The target is a DNA transformation protein from Gallibacterium, or possibly one domain of it.

Target sequence: MKKFTQTEINTAFISQKLTKLIGPVTVKSLFNGYGVFKNEHMFGIYQRKFFYIRATKEFAVLLLKLGATPCPYTSSSAAQYFHLPDEITQDDEKYRLYLNLSIAQVAYEKKRKKKKKQSQIRDLPNLSIKHERLLGRIGVRNVKEFKRRGPAKIFTQLKGIILIEGLGLYWKLVGALYLKHDSLLTREEKEEHLRLLNIALAQENYPQETL

The binder is an antibody Fv, numbered sequentially along each chain.

Starting design: VH: QVQLQQSDAELVKPGASVKISCKASGYNLLFSLFHWVKQKPEQGLEWIGYIALMNPYTKYNEKFKGKATLTADKSSSTAYMQLNSLTSEDSAVYFCKMIPFDYWGQGTTLTVSS VL: DIVMTQSQKFMSTSLGNRVSVTCKASQNVRNSLAWFQQKPGQSPKTLIYSASKRESGVPDRFTGSGSGTDFTLTINNVQSEDLAEYFCQQSFGSPDTFGGGTKLEIK

In silico complex, binder last:
Amino acid sequence: MKKFTQTEINTAFISQKLTKLIGPVTVKSLFNGYGVFKNEHMFGIYQRKFFYIRATKEFAVLLLKLGATPCPYTSSSAAQYFHLPDEITQDDEKYRLYLNLSIAQVAYEKKRKKKKKQSQIRDLPNLSIKHERLLGRIGVRNVKEFKRRGPAKIFTQLKGIILIEGLGLYWKLVGALYLKHDSLLTREEKEEHLRLLNIALAQENYPQETL
Amino acid sequence: QVQLQQSDAELVKPGASVKISCKASGYNLLFSLFHWVKQKPEQGLEWIGYIALMNPYTKYNEKFKGKATLTADKSSSTAYMQLNSLTSEDSAVYFCKMIPFDYWGQGTTLTVSS
Amino acid sequence: DIVMTQSQKFMSTSLGNRVSVTCKASQNVRNSLAWFQQKPGQSPKTLIYSASKRESGVPDRFTGSGSGTDFTLTINNVQSEDLAEYFCQQSFGSPDTFGGGTKLEIK
């Protein structure tokens, strides 16, 4: 007999409704709320009984004109999600249209990012020219070397040359590894990379970190 | 600036089919919808349906199912409407419209004459 | 189908006047109502969406009001370039439907 996870219990309503419209979806815990995935791409966020779908550019303008409301705590165009009004969510044909457009937009964005293939550290998500210069000081001069060392070792080495408060920079490095904005890291990704960080910190006699 | 260019006016015989094109030029808005509208002076405006360019989901006014077929080619940013089994009642000006921005094609006049 | 009725087919006015074009829906369409302007020989142009929101580039002398079943397009300080036909359209129910139009003449 299959035992349901707390995530499955907490998201059953939205999962069942979406499955009826667009077929099976998967749900993963985020730091705040739940990420909703189709074909291994996160296209939605479920938080506090509200479901938000990904939309940018002209698609975002379309949803806004239809009365959709933006997710209240996202501040970046890279993290734009919208709650659709009842007029749409109560009409299966309209809802299916916008769900499928959101899924297609996420797939298109991911394909474009892969095709662009980041050649410089400044081109990675969350990172800038300032980060590229900083990483250069520890011998991380290109994306190949960044991936080879990994966020945990890089962060630990940076603690030896600059004052770092909190884990904000670490999450930027982890997001860059996954080619996504750090606010979109799943709880599972954060837990795994915190474990890796704490191993690296212990090897250099630094204090352990917690979420 | 986006412009919608529709194909030229058509004069056809009853029973024929015609395919009207609507090409977006300037900027390619892949996640836009192309709507089609029929206009006759005495009957006003009628909505035919729409097609999503990127993931070609279509919706038809029931009145035009079987009469109209909507297709799209995202590589050329072109929407198409095929009208089948033409009669004199199909004589009209046909517009394409792209949303969310208010872009309209110039219209295509179809005349069905024996 | 939701029937959209514009009871005035024809209206005549003078420059600088205020005119109101009405549109009635056969059932509640909430705020899913747009107004279009079509000048002679041209394609339609959106003036108002969501009953009362002006499209980008539309002069503020055009205002939309109403909700549910009764809607009004008001043109203040009518200009010579406002010679056109005006249509309402609902997009709440499928299929989308248009009003019959109101032709505005300027004397």
């Amino acid at each position: 007999m299959k035992k349901f996870t707390q995530t499955e219990i907490n998201t059953a309503f939205i999962s069942q409704k979406l499955t009826k419209l667009i077929g099976p979806v998967t749900v993963k815990s985020l730091f705040n709320g739940y990420g909703v995935f189709k074909n291994e791409h996160m296209f939605g966020i479920y938080q506090r009984k509200f479901f938000y779908i990904r939309a940018t550019k002209e698609f975002a303008v379309l949803l806004l004109k239809l009365g959709a409301t933006p997710c209240p705590y996202t501040s970046s165009s890279a993290a734009q999600y919208f709650h659709l009004p009842d007029e749409i969510t109560q009409d299966d044909e309209k809802y299916r249209l916008y769900l499928n457009l959101s899924i297609a937009q996420v797939a298109y964005e991911k394909k474009r990012k892969k095709k662009k293939k980041q050649s410089q550290i400044r081109d990675l998500p969350n990172l800038s020219i300032k980060h590229e210069r900083l990483l250069g000081r520890i011998g991380v001069r290109n994306v190949k070397e960044f991936k080879r060392r990994g966020p945990a070792k890089i962060f630990t080495q940076l603690k030896g040359i600059i004052l770092i408060e909190g884990l904000g920079l670490y999450w930027k490095l982890v997001g860059a590894l996954y080619l996504k904005h750090d606010s979109l890291l799943t709880r599972e990704e954060k837990e795994e990379h915190l474990r890796l960080l704490n191993i690296a910190l212990a090897q250099e006699n630094y204090p352990q970190e917690t979420l | 600036q986006v412009q919608l260019q529709q194909s030229d006016a058509e004069l056809v015989k009853p029973g024929a089919s015609v395919k009207i094109s609507c090409k977006a030029s300037g900027y390619n808005l892949l996640f836009s919808l192309f709507h089609w509208v029929k206009q006759k002076p005495e009957q006003g405006l009628e909505w035919i349906g729409y097609i999503a360019l990127m993931n070609p989901y279509t919706k038809y006014n029931e009145k035009f199912k079987g009469k109209a077929t909507l297709t799209a080619d995202k590589s050329s940013s072109t929407a198409y409407m095929q009208l089948n089994s033409l009669t004199s009642e199909d004589s009209a000006v046909y517009f394409c419209k792209m949303i969310p921005f208010d872009y309209w094609g110039q219209g295509t006049t179809l005349t069905v004459s024996s | 189908d939701i029937v959209m009725t514009q009871s005035q087919k024809f209206m005549s006015t003078s420059l600088g006047n205020r005119v109101s074009v009405t549109c009635k829906a056969s059932q509640n369409v909430r705020n899913s109502l747009a107004w279009f302007q079509q000048k002679p020989g041209q394609s339609p142009k959106t003036l108002i969406y969501s009953a009362s929101k002006r499209e980008s580039g539309v002069p503020d002398r055009f205002t939309g009001s109403g909700s549910g079943t009764d809607f009004t397009l008001t043109i203040n300080n009518v200009q010579s370039e406002d010679l056109a036909e005006y249509f309402c359209q609902q997009s709440f129910g499928s299929p989308d439907t248009f009003g019959g139009g109101t032709k505005l003449e300027i004397k």

The site is largely helical, with one stretch around target Glu58 to Lys65 and another from Glu87 to Tyr108. All structures and outcomes here are computed, and none has been checked by experiment. Each trial modifies the running best, initially the starting design.

## Trial 1

What does heavy F31M + light F92Q do?

Prediction: The modelled interface deteriorates. Heavy Met31 reaches target Phe59 and Leu101 but gives up the ring's contacts with Ala104 and Tyr108. Light Gln92 loses the packing on target Glu87, and heavy Leu33 leaves target Leu62. Either aromatic ring could be the costly loss.

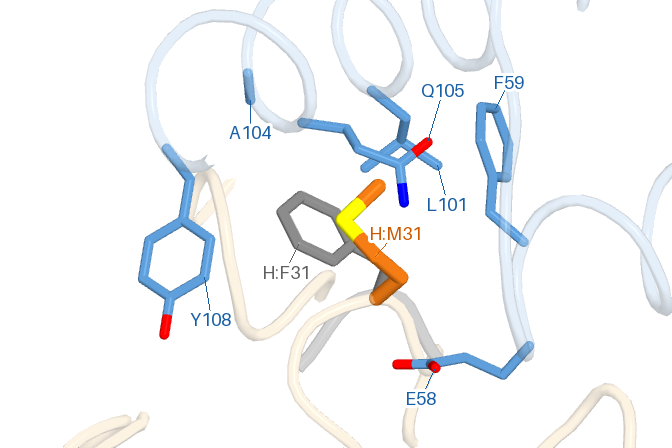
Heavy F31M, with the old side chain gray, the new one orange, and target residues including Glu58, Phe59 and Tyr108 blue. Dashes in these pictures mark polar contacts in a single prediction; the text goes by what most predictions agree on, which may be fewer bonds.

## Trial 2

How does heavy P100G, in CDR-H3, fare?

Prediction: Predicted affinity decreases. Glycine keeps the backbone hydrogen bond to target Lys65 but loses proline's packing on Glu58, Val61 and Leu62. Backbone bonds from heavy Leu30 and Phe31 to target Glu58 also vanish, so the rigid ring probably both fills space and steadies the fit.

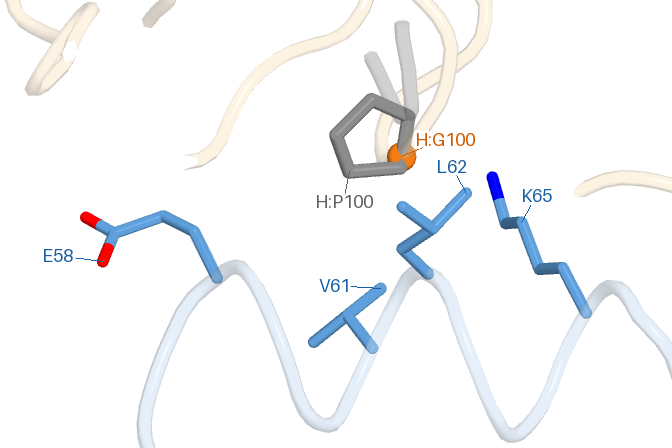
Heavy P100G beside target Glu58, Val61, Leu62 and Lys65.

## Trial 3

What follows from the framework substitution light Y49M?

Prediction: It is expected to reduce affinity sharply. Light Tyr49 packs against target Lys65, whereas with methionine the complex cannot be placed reliably. A flat ring may support lysine's long hydrocarbon stem in a way that a flexible chain cannot.

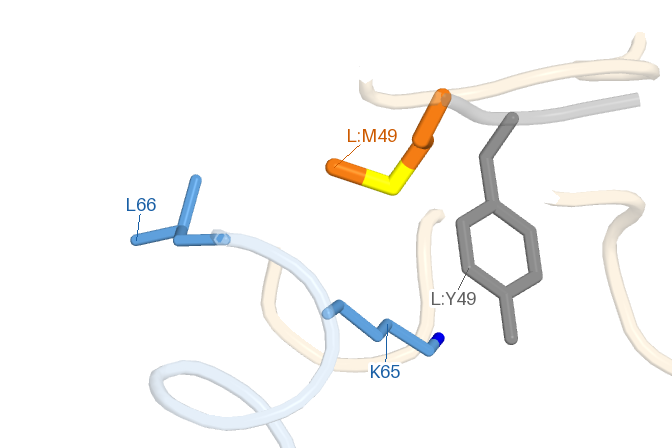
Light Y49M near target Lys65 and Leu66.

## Trial 4

What about heavy F31M + light Y49L + light F92R?

Prediction: The modelled interface deteriorates severely, and no dependable binding arrangement emerges. The substitutions remove rings that rest on target Tyr108, Lys65 and Glu87, respectively. Given trial 3, losing light Tyr49 may be enough, though the effects are not separated here.

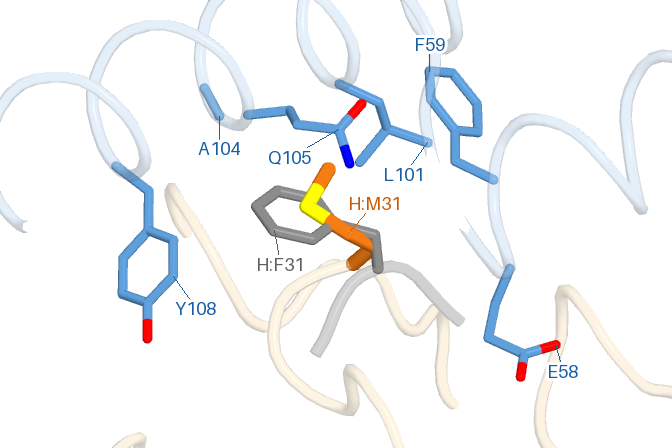
Heavy F31M among target Glu58, Phe59, Leu101, Ala104, Gln105 and Tyr108.

## Trial 5

Where does heavy L29T + light F92M lead?

Prediction: The pair is predicted to be harmful. Light Met92 preserves the contacts with target Glu87 and Lys94, but the smaller heavy Thr29 only grazes target Glu58. Heavy Leu30 loses its backbone bond to that glutamate and heavy Phe31 its packing there, which suggests a disturbed CDR-H1.

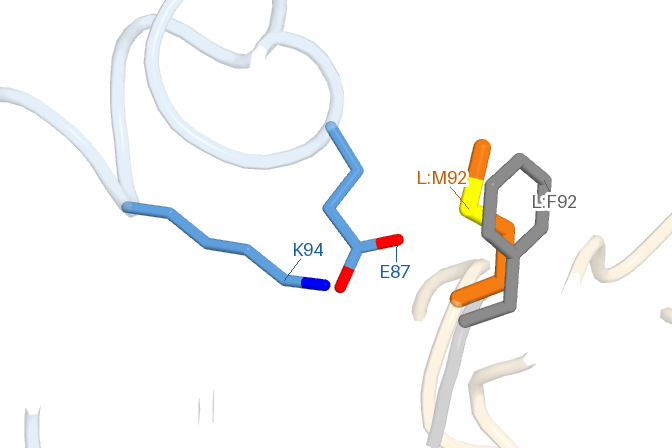
Light F92M beside target Glu87 and Lys94.

## Trial 6

What is the effect of heavy L33T + heavy I99A + light F92W?

Prediction: Predicted affinity decreases steeply, and the docking becomes uncertain. Heavy Leu33 and Ile99 both pack on target Leu62, so shrinking them together may strip its hydrophobic cover. The larger light Trp92 cannot be judged separately.

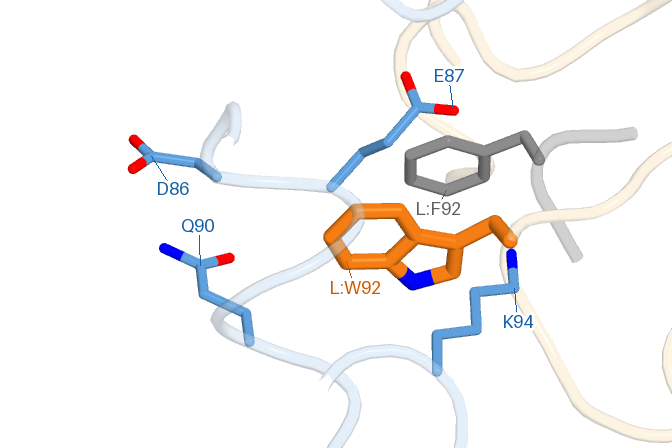
Light F92W near target Asp86, Glu87, Gln90 and Lys94.

## Trial 7

How does the design respond to heavy M54L + light Y49Q?

Prediction: The pair is predicted to be very harmful, leaving no trustworthy model of the complex. Heavy Met54 had contacted target Tyr108, and light Tyr49 target Lys65. Every replacement of Tyr49 gives this result, making it the likelier cause.

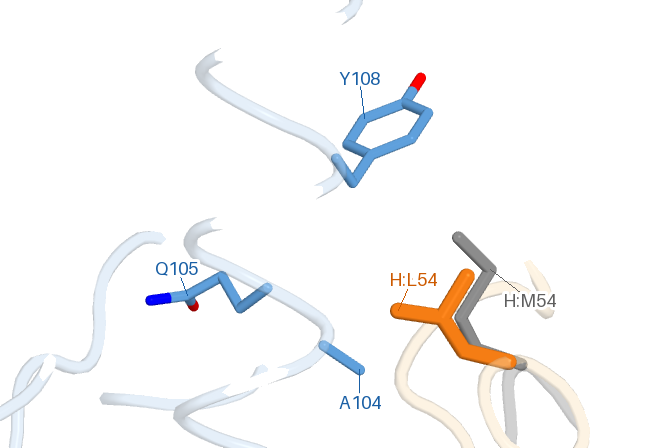
Heavy M54L near target Ala104, Gln105 and Tyr108.

## Trial 8

What happens with heavy P56G + heavy I99L?

Prediction: The modelled interface improves, and this becomes the running best. Heavy position 56 has no stable target contact before or after, and heavy Leu99 touches target Leu62 less than isoleucine did. Heavy Met54 shifts from target Tyr108 to Ala104, while heavy Leu29 loosens from target Glu58. These contacts do not explain the gain, although glycine might let CDR-H2 settle differently.

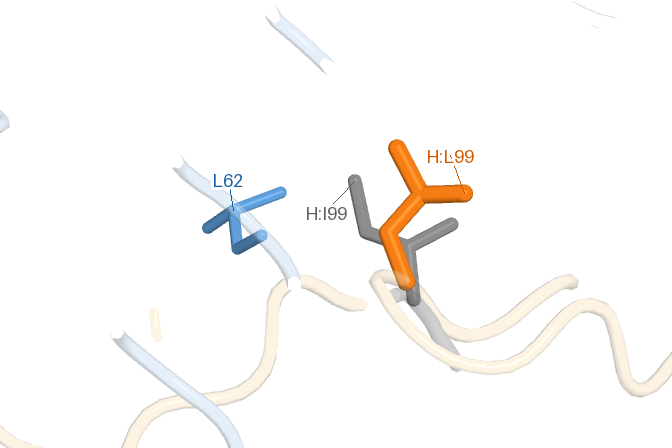
Heavy I99L beside target Leu62.

## Trial 9

What does light S50R, in CDR-L2, bring?

Prediction: Predicted affinity increases, so the substitution is carried forward. Serine's hydrogen bond to the target Lys65 backbone gives way to arginine packing on Leu66 and Gly67. The longer reach apparently outweighs both that bond and a lost salt bridge between light Arg30 and target Glu87.

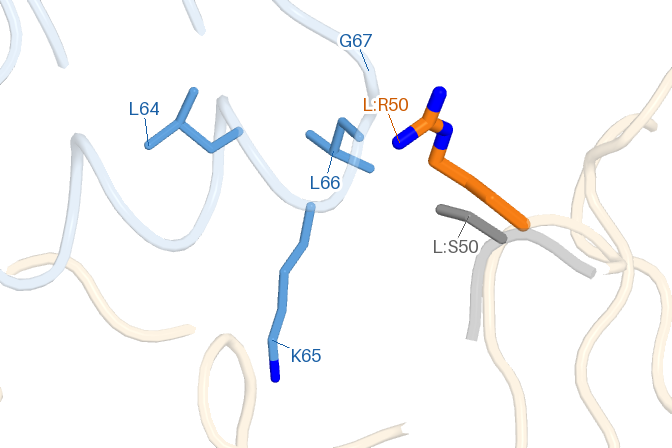
Light S50R beside target Leu64, Lys65, Leu66 and Gly67.

## Trial 10

How does heavy F101Y compare?

Prediction: It is predicted to be harmless but no real help, and the running best stands. Either ring packs on target Glu58, and the added hydroxyl finds no hydrogen-bond partner on the target. A new contact between heavy Asn28 and target Lys57 brings no evident benefit.

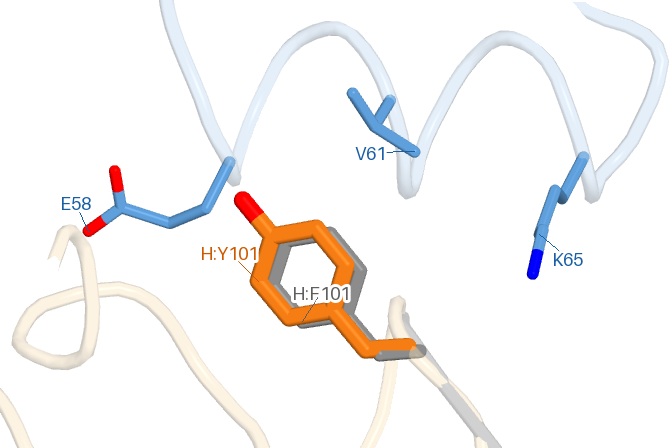
Heavy F101Y near target Glu58, Val61 and Lys65.

## Trial 11

What comes of heavy L99I + light F92W?

Prediction: Expected affinity stays about level, so neither is kept. Heavy Ile99 restores packing on target Leu62. Light Trp92 spreads over target Asp86, Glu87 and Gln90, moving its backbone bond from Lys94 to Gln90, while light Ser32 and Ser91 gain hydrogen bonds to target Glu87. Extra contacts need not mean a better design.

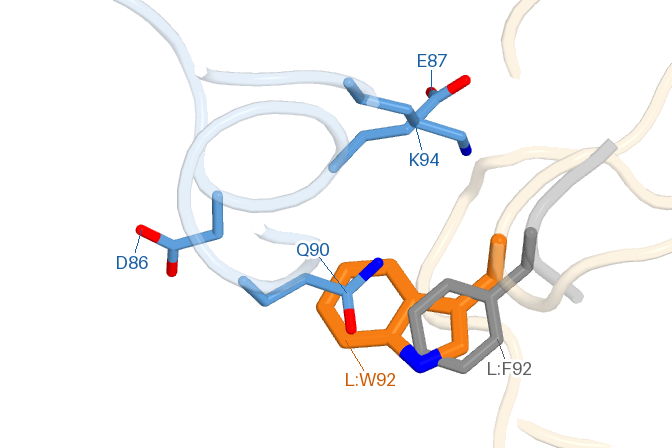
Light F92W beside target Asp86, Glu87, Gln90 and Lys94.

## Trial 12

How does heavy N28Q + heavy N55L + heavy Y57T turn out?

Prediction: The combination is expected to enhance affinity and becomes the running best. Heavy Leu55 packs on target Asn100 and Leu101, which asparagine only brushed. Heavy Thr57 stays on target Leu97 but lacks tyrosine's hydrogen bond to Glu93. Heavy Gln28 leaves target Glu58, and heavy Met54 leaves target Ala104. The new hydrophobic contact is a plausible source of the gain, but no variant isolates it.

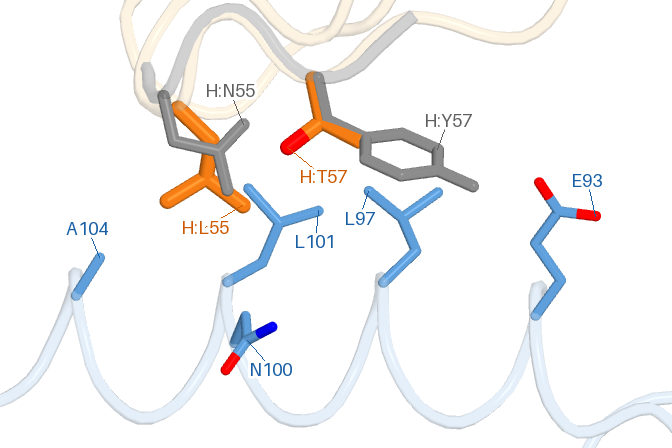
Heavy N55L + Y57T near target Glu93, Leu97, Asn100 and Leu101.

## Trial 13

What results from heavy Q28S + light R50S?

Prediction: The modelled interface is about as good, and the running best is unchanged. Heavy Ser28 makes only faint contact with target Glu58. Light Ser50 trades packing on target Leu66 and Gly67 for its former bond to the Lys65 backbone, and the salt bridge from light Arg30 to target Glu87 returns. Arginine's advantage may therefore depend on the other substitutions present.

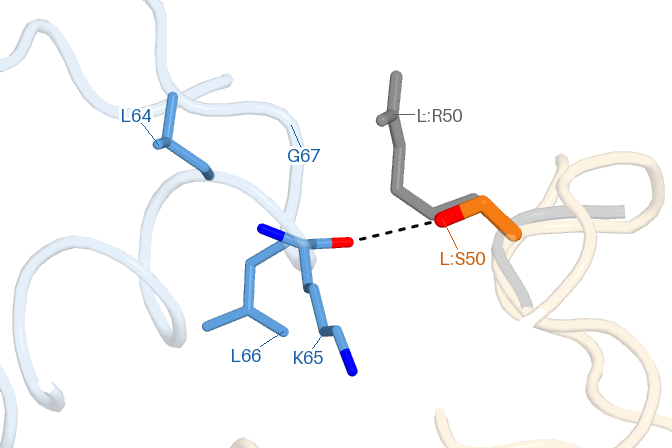
Light R50S beside target Leu64, Lys65, Leu66 and Gly67.

## Trial 14

What does heavy L30G + heavy T57I + light R50A produce?

Prediction: A large decrease in predicted affinity follows. Heavy Gly30 retains the backbone bond to target Glu58 but has no side chain to lay on Tyr108. Light Ala50 scarcely reaches target Lys65, offering neither arginine's packing nor serine's hydrogen bond. Heavy Ile57 still contacts target Leu97, so the two truncations are the likelier culprits.

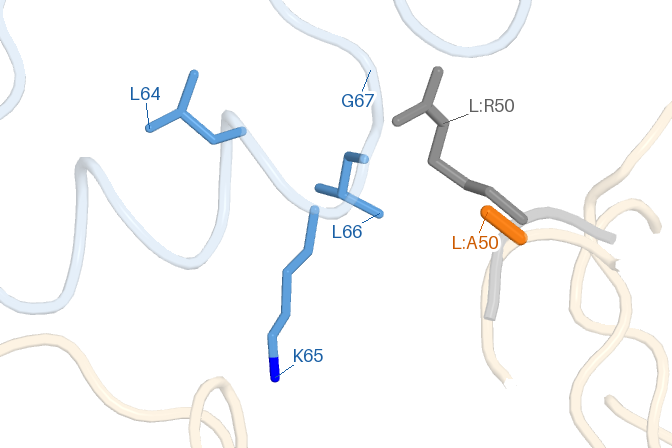
Light R50A near target Leu64, Lys65, Leu66 and Gly67.

## Trial 15

What is the outcome of heavy L29V + heavy L33S + heavy Y50L?

Prediction: These are expected to reduce affinity. Heavy position 29 remains marginal to target Glu58, but heavy Ser33 loses target Leu62 and heavy Leu50 loses target Leu97. Uncovering these hydrophobic residues probably accounts for the decline, in unknown shares.

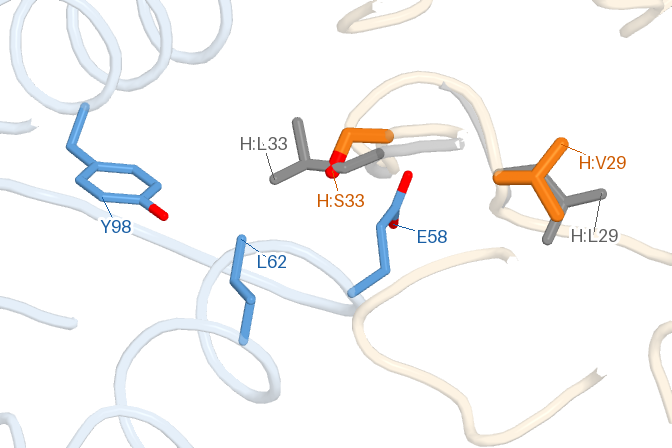
Heavy L33S + L29V near target Glu58, Leu62 and Tyr98.

## Trial 16

How does heavy L99N + light S32N perform?

Prediction: Predicted affinity hardly moves, and the pair is not adopted. Before and after, heavy position 99 only skims target Leu62, as light position 32 does target Glu87. Light Arg30 regains its salt bridge to that glutamate. Such glancing positions seem to tolerate a change of chemistry.

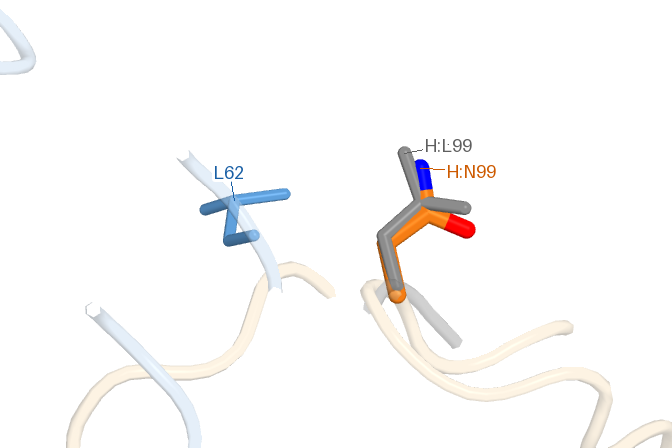
Heavy L99N beside target Leu62.

## What the target wants

The overall best is the design from trial 12, carrying heavy N28Q + N55L + P56G + Y57T + I99L and light S50R. Its modelled interface is confident and much better than the starting one.

Final design: VH: QVQLQQSDAELVKPGASVKISCKASGYQLLFSLFHWVKQKPEQGLEWIGYIALMLGTTKYNEKFKGKATLTADKSSSTAYMQLNSLTSEDSAVYFCKMLPFDYWGQGTTLTVSS VL: DIVMTQSQKFMSTSLGNRVSVTCKASQNVRNSLAWFQQKPGQSPKTLIYRASKRESGVPDRFTGSGSGTDFTLTINNVQSEDLAEYFCQQSFGSPDTFGGGTKLEIK

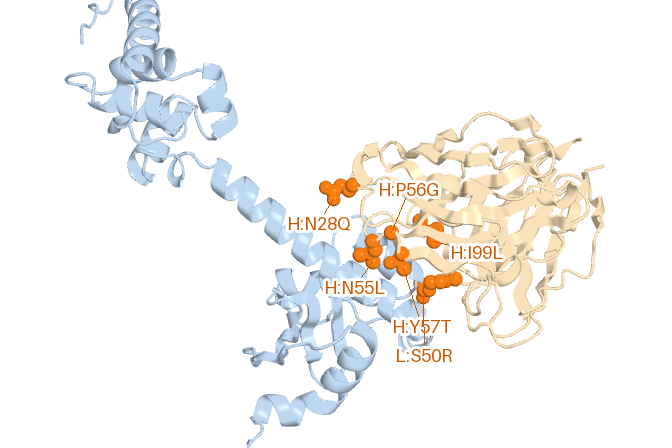
The whole final complex, with the target pale blue, the binder pale orange, and side chains that differ from the start as orange spheres.

The predictions favor keeping light Tyr49 against target Lys65, which also forms a salt bridge with light Glu55, and heavy Pro100 against target Glu58, Val61 and Leu62. These have the clearest support from single substitutions. Heavy Leu30 and Phe31 supply backbone bonds to target Glu58 and bulky cover for Tyr108.

Combined substitutions suggest keeping substantial hydrophobic or aromatic side chains at heavy 33, 50 and 55, facing target Leu62, Leu97 and Leu101, respectively. Light 50 suits arginine for packing or serine for hydrogen bonding. Light 92 accommodates phenylalanine or tryptophan near target Glu87, and heavy 101 takes phenylalanine or tyrosine. The salt bridge from heavy Lys59 to target Glu93 persists, but its worth is untested.

Heavy 28 and 99 and light 32 appear more forgiving. The predictions argue against replacing light Tyr49 with a nonaromatic residue, shrinking side chains that cover the target's hydrophobic patches, or taking added contacts alone as a sign of progress.